Designing a minibinder against the DNA polymerase III chi subunit

The binder covers a patch of the DNA polymerase III chi subunit from Halieaceae where a helix runs into a loop and a short strand. The patch mixes aromatic side chains with charged groups and backbone atoms available for hydrogen bonding. The binder is a helical protein of 87 residues. All structures and binding changes here come from computational prediction, with nothing measured in the lab.

Target sequence: MTRVGFYVVQSDDTLASHRVAAVLAEKALNRGHRIFVLARDESHAQELYDIFWSFRHDAFLPVSLWHERATSAIVIGHSNPTPEHHDCLINLSMTTDNFASRFQRIVEIVTQQAHHLEAMRDAWRWYKHRGFALEKHDVALPNHV

Starting binder sequence: MDIEEIVEEIKKALKKMKKSSGPKNSKLGAKFLNKLDAALKMAKSKEILKEYLIDILEPVLSKVKKNKSSDPFVEKLEELLDELEKQ

Modelled complex:
């Protein structure tokens, strides 16, 4: 059964949400998973790629854009995922789609912006009506502690 | 050419980029050497390392071409990427 985790970032800063996505992708990668990251559109996908690639200077995330190369362990796109990436979906698109059931785990990342919170409530209902297992996590922004 | 030889040739090309290309390419060379070092530590097999090397080479070539560089290391990096993709 697919598990859906809603990660509610305690900030309205979208850069913070993108960094949380990279941390969660790294954790999934360390477990041997292949990850698809769903952006809203091509421009957003490029922004996520740049953030993921430069994530930390002492780290490497094996990431590619869907339309350039769809074979990396982490693929960022804005449309239907590749068949090879069915372990983990990291969703930053504010939408839900029927391909969600293909994944073992779904990560929904949400900020404190009002329209993100509304999209989260809509997505929660969408998943619940379809019998997904749902969890909610409140994410504090990392500082020194 | 085997994967270990490809890694050494990539290192040589990135070091040349770091030393002799203008400020943009010099910073790219240093940044990509750090990414290569991290990828070498992460890769648990030669097959995984090949995938990581492609993930490194594609963006470095894209950025160098955006800077309109004609330096010899560009052609070398293209050859190495082609070699990786044939395997």

Mutations are always in the binder, and each variant is compared with the parent sequence, the best design up to that point.

The first variant combines Phe32Tyr in the second helix with Pro59Ile in the third. Both original residues rest against target Trp53. Taken together, the mutations appear to disfavor predicted binding strongly. The variant cannot be placed reliably on the target, so there are no contacts to explain the loss, and the parent stays.

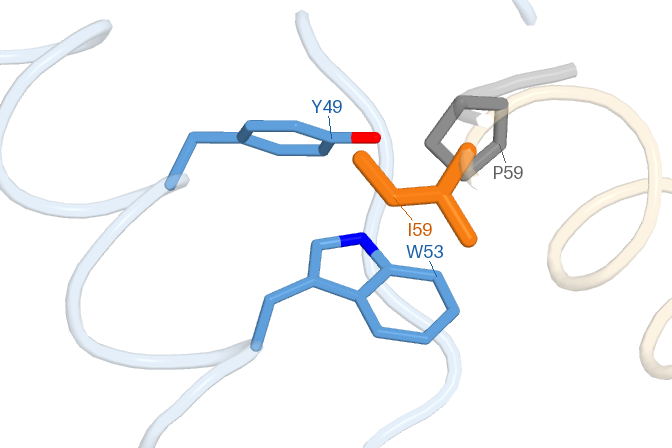
Pro59Ile beside target Tyr49 and Trp53, with the old side chain in gray, the new one in orange and target residues in blue. These views use one predicted model apiece and draw its polar contacts as dashes; the description keeps to bonds found in a majority of the models.

Next, Pro59Ile is paired with Asp55Ser, also in the third helix. Asp55 forms a salt bridge with target Arg69 and a hydrogen bond with target Ser72. As a result of the pair, much predicted affinity is gained. Ser55 lies against target Phe60 and Pro62 and hydrogen-bonds to the backbone of Val63, while Ile59 reaches target Tyr49, Trp53 and Phe60. A small polar residue may fit closer to the strand, and replacing proline may steady the helix while covering more aromatic surface. Both mutations enter the parent sequence.

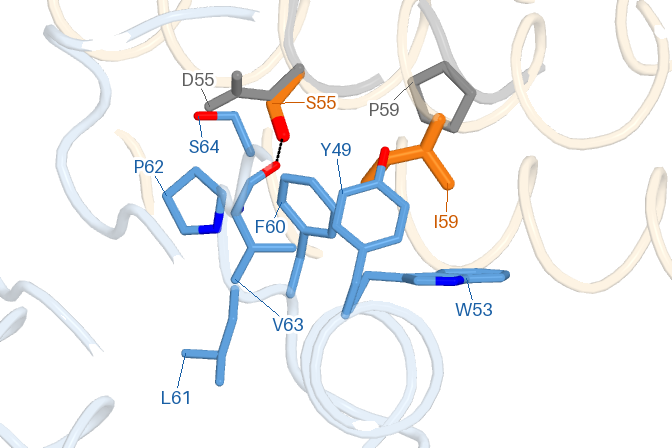
Asp55Ser and Pro59Ile with target Tyr49, Trp53, Phe60, Pro62 and Val63.

Lys31Ile removes a second-helix lysine that leans on target Trp53, and Ser55Asp replaces the serine bonded to the target's Val63 backbone. The binder with both is predicted to be a far weaker hit than the parent. No dependable binding arrangement emerges, which leaves the cause open, and neither is kept.

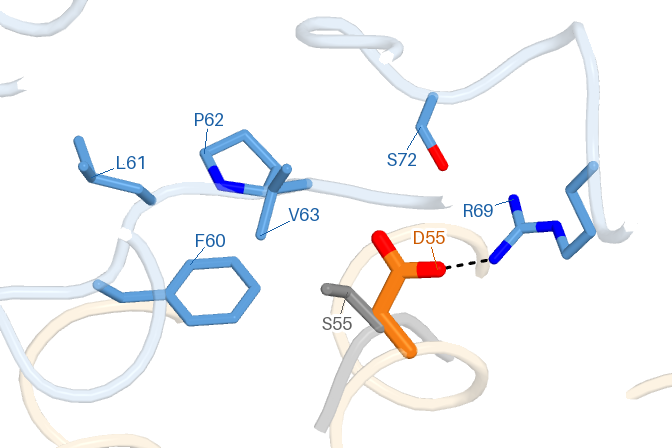
Ser55Asp near target Pro62, Val63, Arg69 and Ser72.

Asn34His changes a second-helix residue that only grazes target His57. It comes with Ile59Phe, where isoleucine meets target Tyr49, Trp53 and Phe60. The computed verdict is stabilizing for binding. His34 lies against target His57 and hydrogen-bonds to its backbone. Phe59 contacts target Tyr49 and Trp53, and its backbone hydrogen-bonds to Tyr49. Either ring could be adding useful surface, and both join the parent sequence.

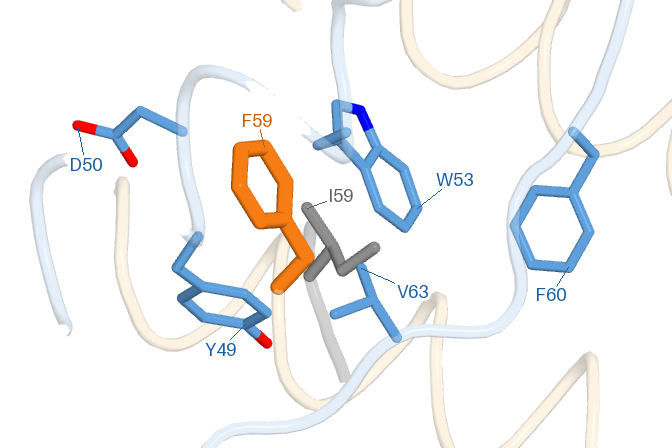
Ile59Phe with target Tyr49, Asp50, Trp53 and Phe60.

Lys18Ile alters a first-helix residue with no lasting target contact, alongside Ser55Asp at the serine next to target Pro62 and Val63. Following these mutations, the target is expected to be bound worse than by the parent. Ile18 makes no steady contact either. Asp55 still touches target Pro62 but hydrogen-bonds to Ser72 in place of Val63, and binder Glu51 loses its hold on target Ser72 and Ala73. Aspartate may be disturbing this polar network, and the variant is dropped.

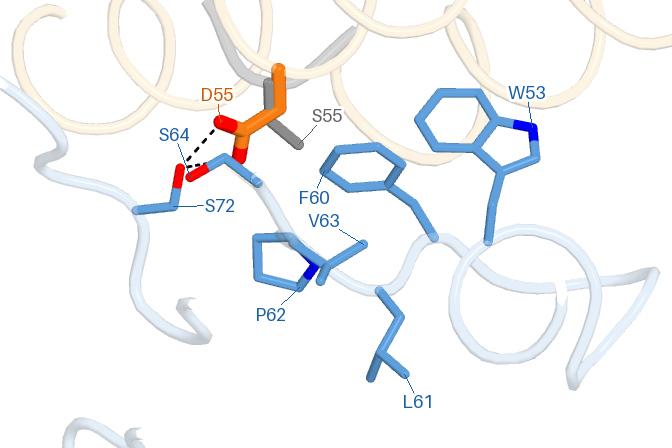
Ser55Asp with target Pro62, Val63, Ser64 and Ser72.

Glu58Ala removes a third-helix glutamate that hydrogen-bonds to target Ser64 and His67, while Phe59Ile replaces the ring on target Tyr49 and Trp53. In this variant, the modelled association is much weaker than in the parent. Ala58 merely brushes target Arg69, and Ile59 contacts target Trp53 and Phe60 but not Tyr49. The lost hydrogen bonds and lost tyrosine contact could both contribute. The parent stands.

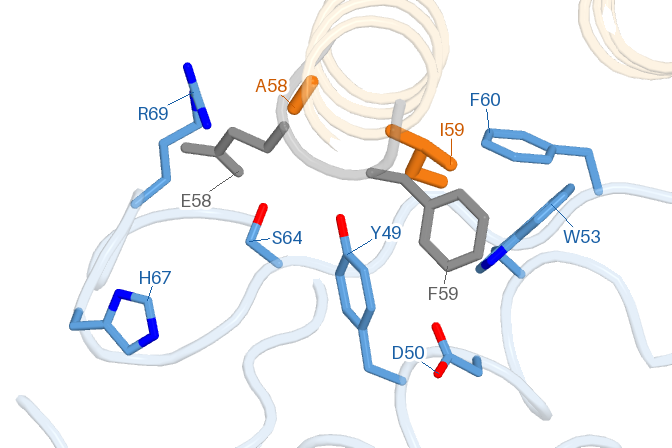
Phe59Ile and Glu58Ala with target Tyr49, Trp53, Ser64, His67 and Arg69.

Lys31Ile is now combined with Phe59Gly. In this parent, Lys31 hydrogen-bonds to target Ser54, and Phe59 covers target Tyr49 and Trp53. Together, the mutations appear to disfavor predicted binding heavily. Ile31 scarcely reaches target His57, and Gly59 hardly meets either aromatic ring. Isoleucine has no side-chain hydrogen-bond donor, and glycine probably leaves a gap and loosens the helix. Neither is retained.

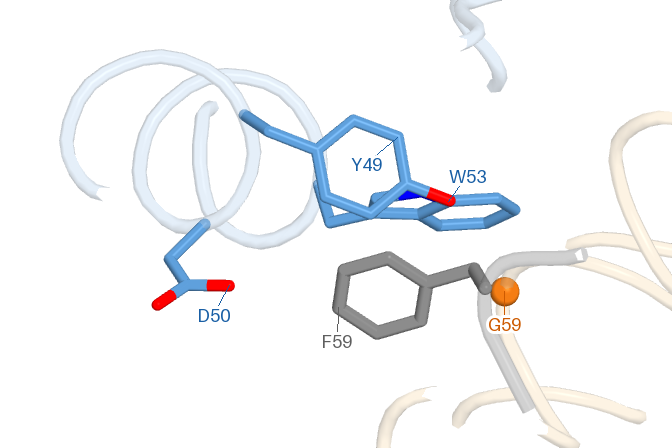
Phe59Gly beside target Tyr49, Asp50 and Trp53.

Ser55Asp, at the serine bonded to target Val63, is next paired with Lys63Arg, at a third-helix lysine that forms a salt bridge with target Asp50. As a result, predicted affinity is lost. Arg63 preserves the bridge, but Asp55 again switches to target Ser72, and binder Glu51 and Glu58 give up polar contacts. This makes aspartate the likelier cause, though it is not tested alone. The parent is unchanged.

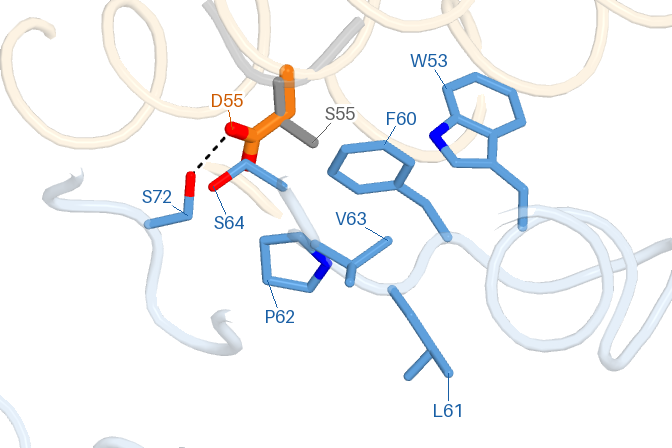
Ser55Asp near target Pro62, Val63 and Ser72.

Leu28Phe changes a second-helix residue with no regular target partner, accompanied by Ser55Asp beside target Pro62 and Val63. The binder carrying them is a weaker predicted hit than the parent. Phe28 finds no steady partner, Asp55 makes the same switch, and binder Glu51 again lets go of target Ser72 and Ala73. The repetition suggests that serine suits this spot better, and the variant is set aside.

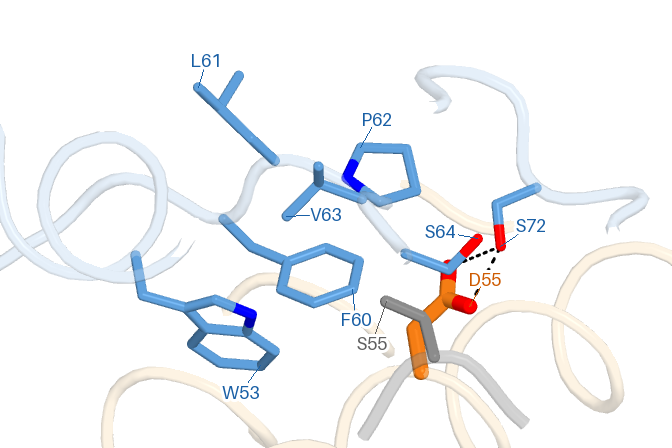
Ser55Asp among target Phe60, Pro62, Val63 and Ser72.

Met42Lys puts a charge where the second helix rests on target Phe60, and Glu58Lys reverses the charge that faces target Ser64 and His67. The pair is computed to be strongly destabilizing for binding. Lys42 forms a salt bridge with target Glu26 but sits near Arg56, and Lys58 lies against target Arg69. Repulsion from these arginines, along with the loss of the original contacts, probably outweighs the new bridge. Both are discarded.

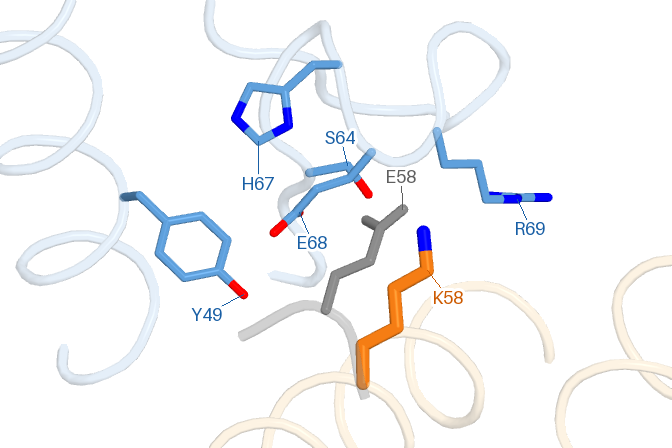
Glu58Lys with target Ser64, His67, Glu68 and Arg69.

Ser62Phe enlarges a third-helix residue that just skims target Tyr49, while Ser55Asp again replaces the serine bonded to target Val63. Following these changes, the target is predicted to be bound about as well as by the parent. Asp55 turns to target Ser72 as before, and Phe62 settles against target Gln46, Tyr49 and Leu65. The added packing may offset a cost from aspartate. With no clear gain, the parent stays.

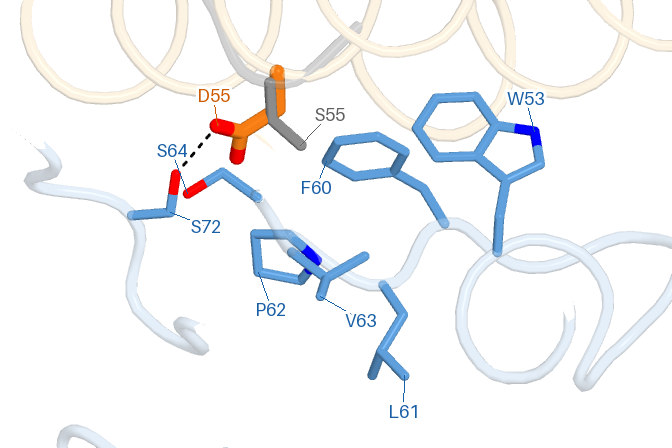
Ser55Asp with target Trp53, Pro62, Val63 and Ser72.

Lys11Arg lies in the first helix, without a steady target contact, and Ala38Leu enlarges a second-helix residue that touches target Ala59. In this variant, the predicted interaction is weaker than in the parent. Arg11 gains no lasting contact. Leu38 meets target Asp58 and Phe60, while binder Glu51 loses target Ser72 and Ala73. Extra bulk against the loop may shift the binder, though the contacts do not establish this. Neither mutation is kept.

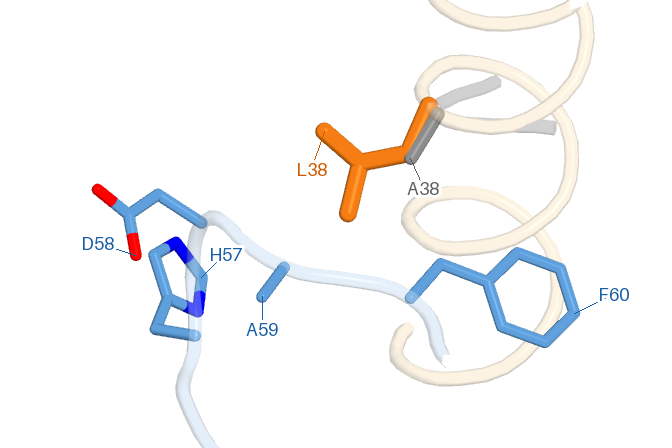
Ala38Leu beside target His57, Asp58, Ala59 and Phe60.

Ile56His replaces a third-helix residue lying against target Trp53 and Phe60, and Lys63Arg changes the partner of target Asp50. Jointly, they appear to disfavor modelled binding sharply. His56 touches and hydrogen-bonds to target Trp53 but leaves Phe60. Arg63 keeps the salt bridge and adds hydrogen bonds to target Gln46. A polar ring in a hydrophobic spot is the likelier problem, and the new bonds evidently do not compensate. The parent remains.

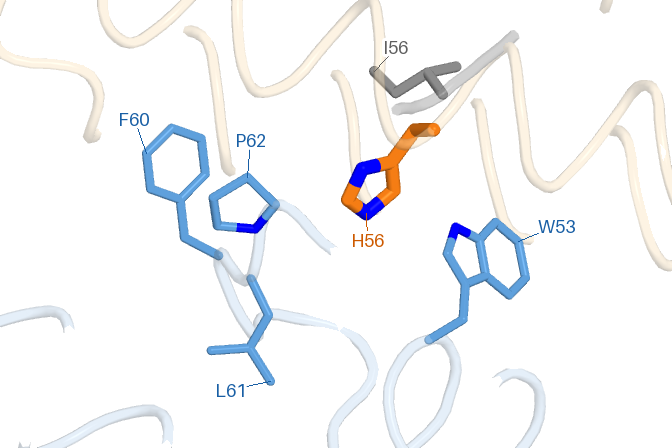
Ile56His with target Trp53, Phe60, Leu61 and Pro62.

His34Thr and Phe59Gly remove the rings that meet target His57 and target Tyr49 and Trp53, respectively. As a result, a large amount of predicted affinity is lost. Thr34 makes only glancing contact with target His57 and Asp58. Gly59 keeps the backbone hydrogen bond to target Tyr49 but none of the packing, suggesting that this bond cannot stand in for side-chain contact. The variant is dropped.

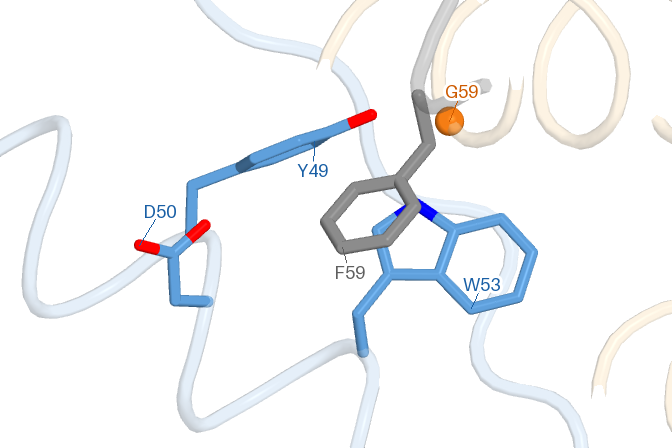
Phe59Gly near target Tyr49, Asp50 and Trp53.

Lys31Glu reverses the charge of the residue bonded to target Ser54, and Glu58Asp shortens the one bonded to target Ser64 and His67. This binder is expected to be a weaker hit than the parent. Glu31 only brushes target Trp53 and Ser54. Asp58 forms a salt bridge with target Arg69 but approaches the like-charged Glu68. The original hydrogen bonds are gone, so reach may matter as well as charge. The parent is retained.

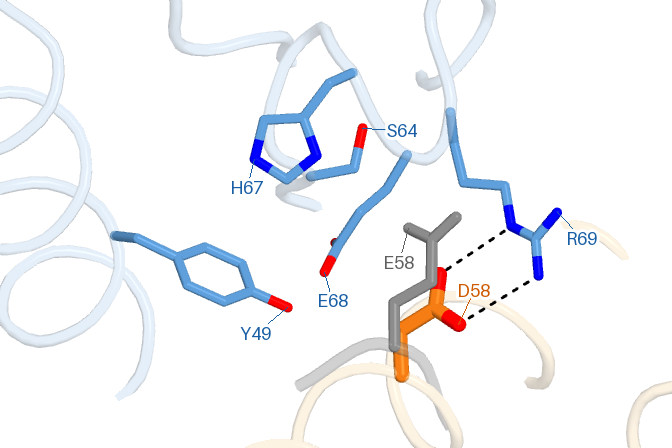
Glu58Asp with target Ser64, His67, Glu68 and Arg69.

Phe32Met changes a residue now in faint contact with target Trp53. It comes with Lys35Val, at a second-helix lysine that lies on target Trp53 and Phe60 and hydrogen-bonds to the backbone of Trp53, Arg56 and Ala59. The predicted effect on binding is strongly destabilizing. Met32 packs against target Trp53, but Val35 retains only target Phe60. Valine cannot donate to the loop's carbonyl oxygens as lysine can, which probably explains much of the loss. Neither mutation is carried forward.

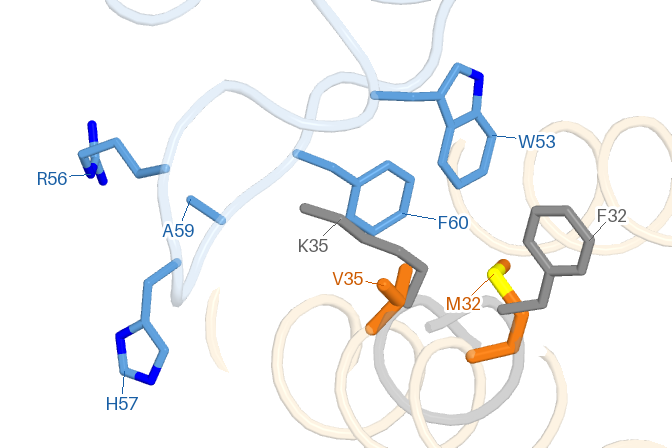
Lys35Val and Phe32Met with target Trp53, Arg56, Ala59 and Phe60.

The best design overall carries Asn34His, Asp55Ser and Pro59Phe. It is predicted to bind far better than the start, with a confidently modelled interface.

Final binder sequence: MDIEEIVEEIKKALKKMKKSSGPKNSKLGAKFLHKLDAALKMAKSKEILKEYLISILEFVLSKVKKNKSSDPFVEKLEELLDELEKQ

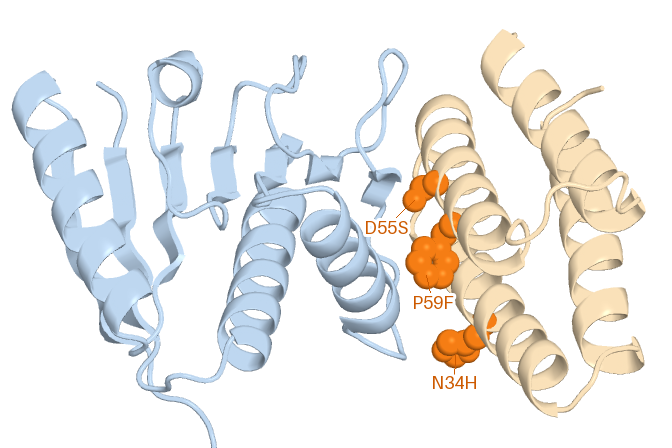
The whole final complex, with the target in pale blue, the binder in pale orange and side chains that differ from the start as orange spheres.

For this target, the predictions favor hydrophobic cover over Tyr49, Trp53, Phe60 and Pro62, supplied by binder Met42, Tyr52, Ile56 and Phe59, with small alanines at 38 and 39 against the loop. Around this core they favor polar groups of the right reach: binder Lys35 and His34 for the loop backbone, Lys31 for target Ser54, Ser55 for the target Val63 backbone, and Glu58 for target Ser64 and His67. Binder Glu51 and Lys63 add salt bridges to target Arg34 and Asp50, respectively.

Because mutations come in pairs, individual preferences remain inferences. With that caution, the predictions argue against glycine at binder position 59, polar replacements at 42 or 56, bulk at 38, aspartate at 55, removing the lysines at 31 and 35, and shortening Glu58 or reversing its charge.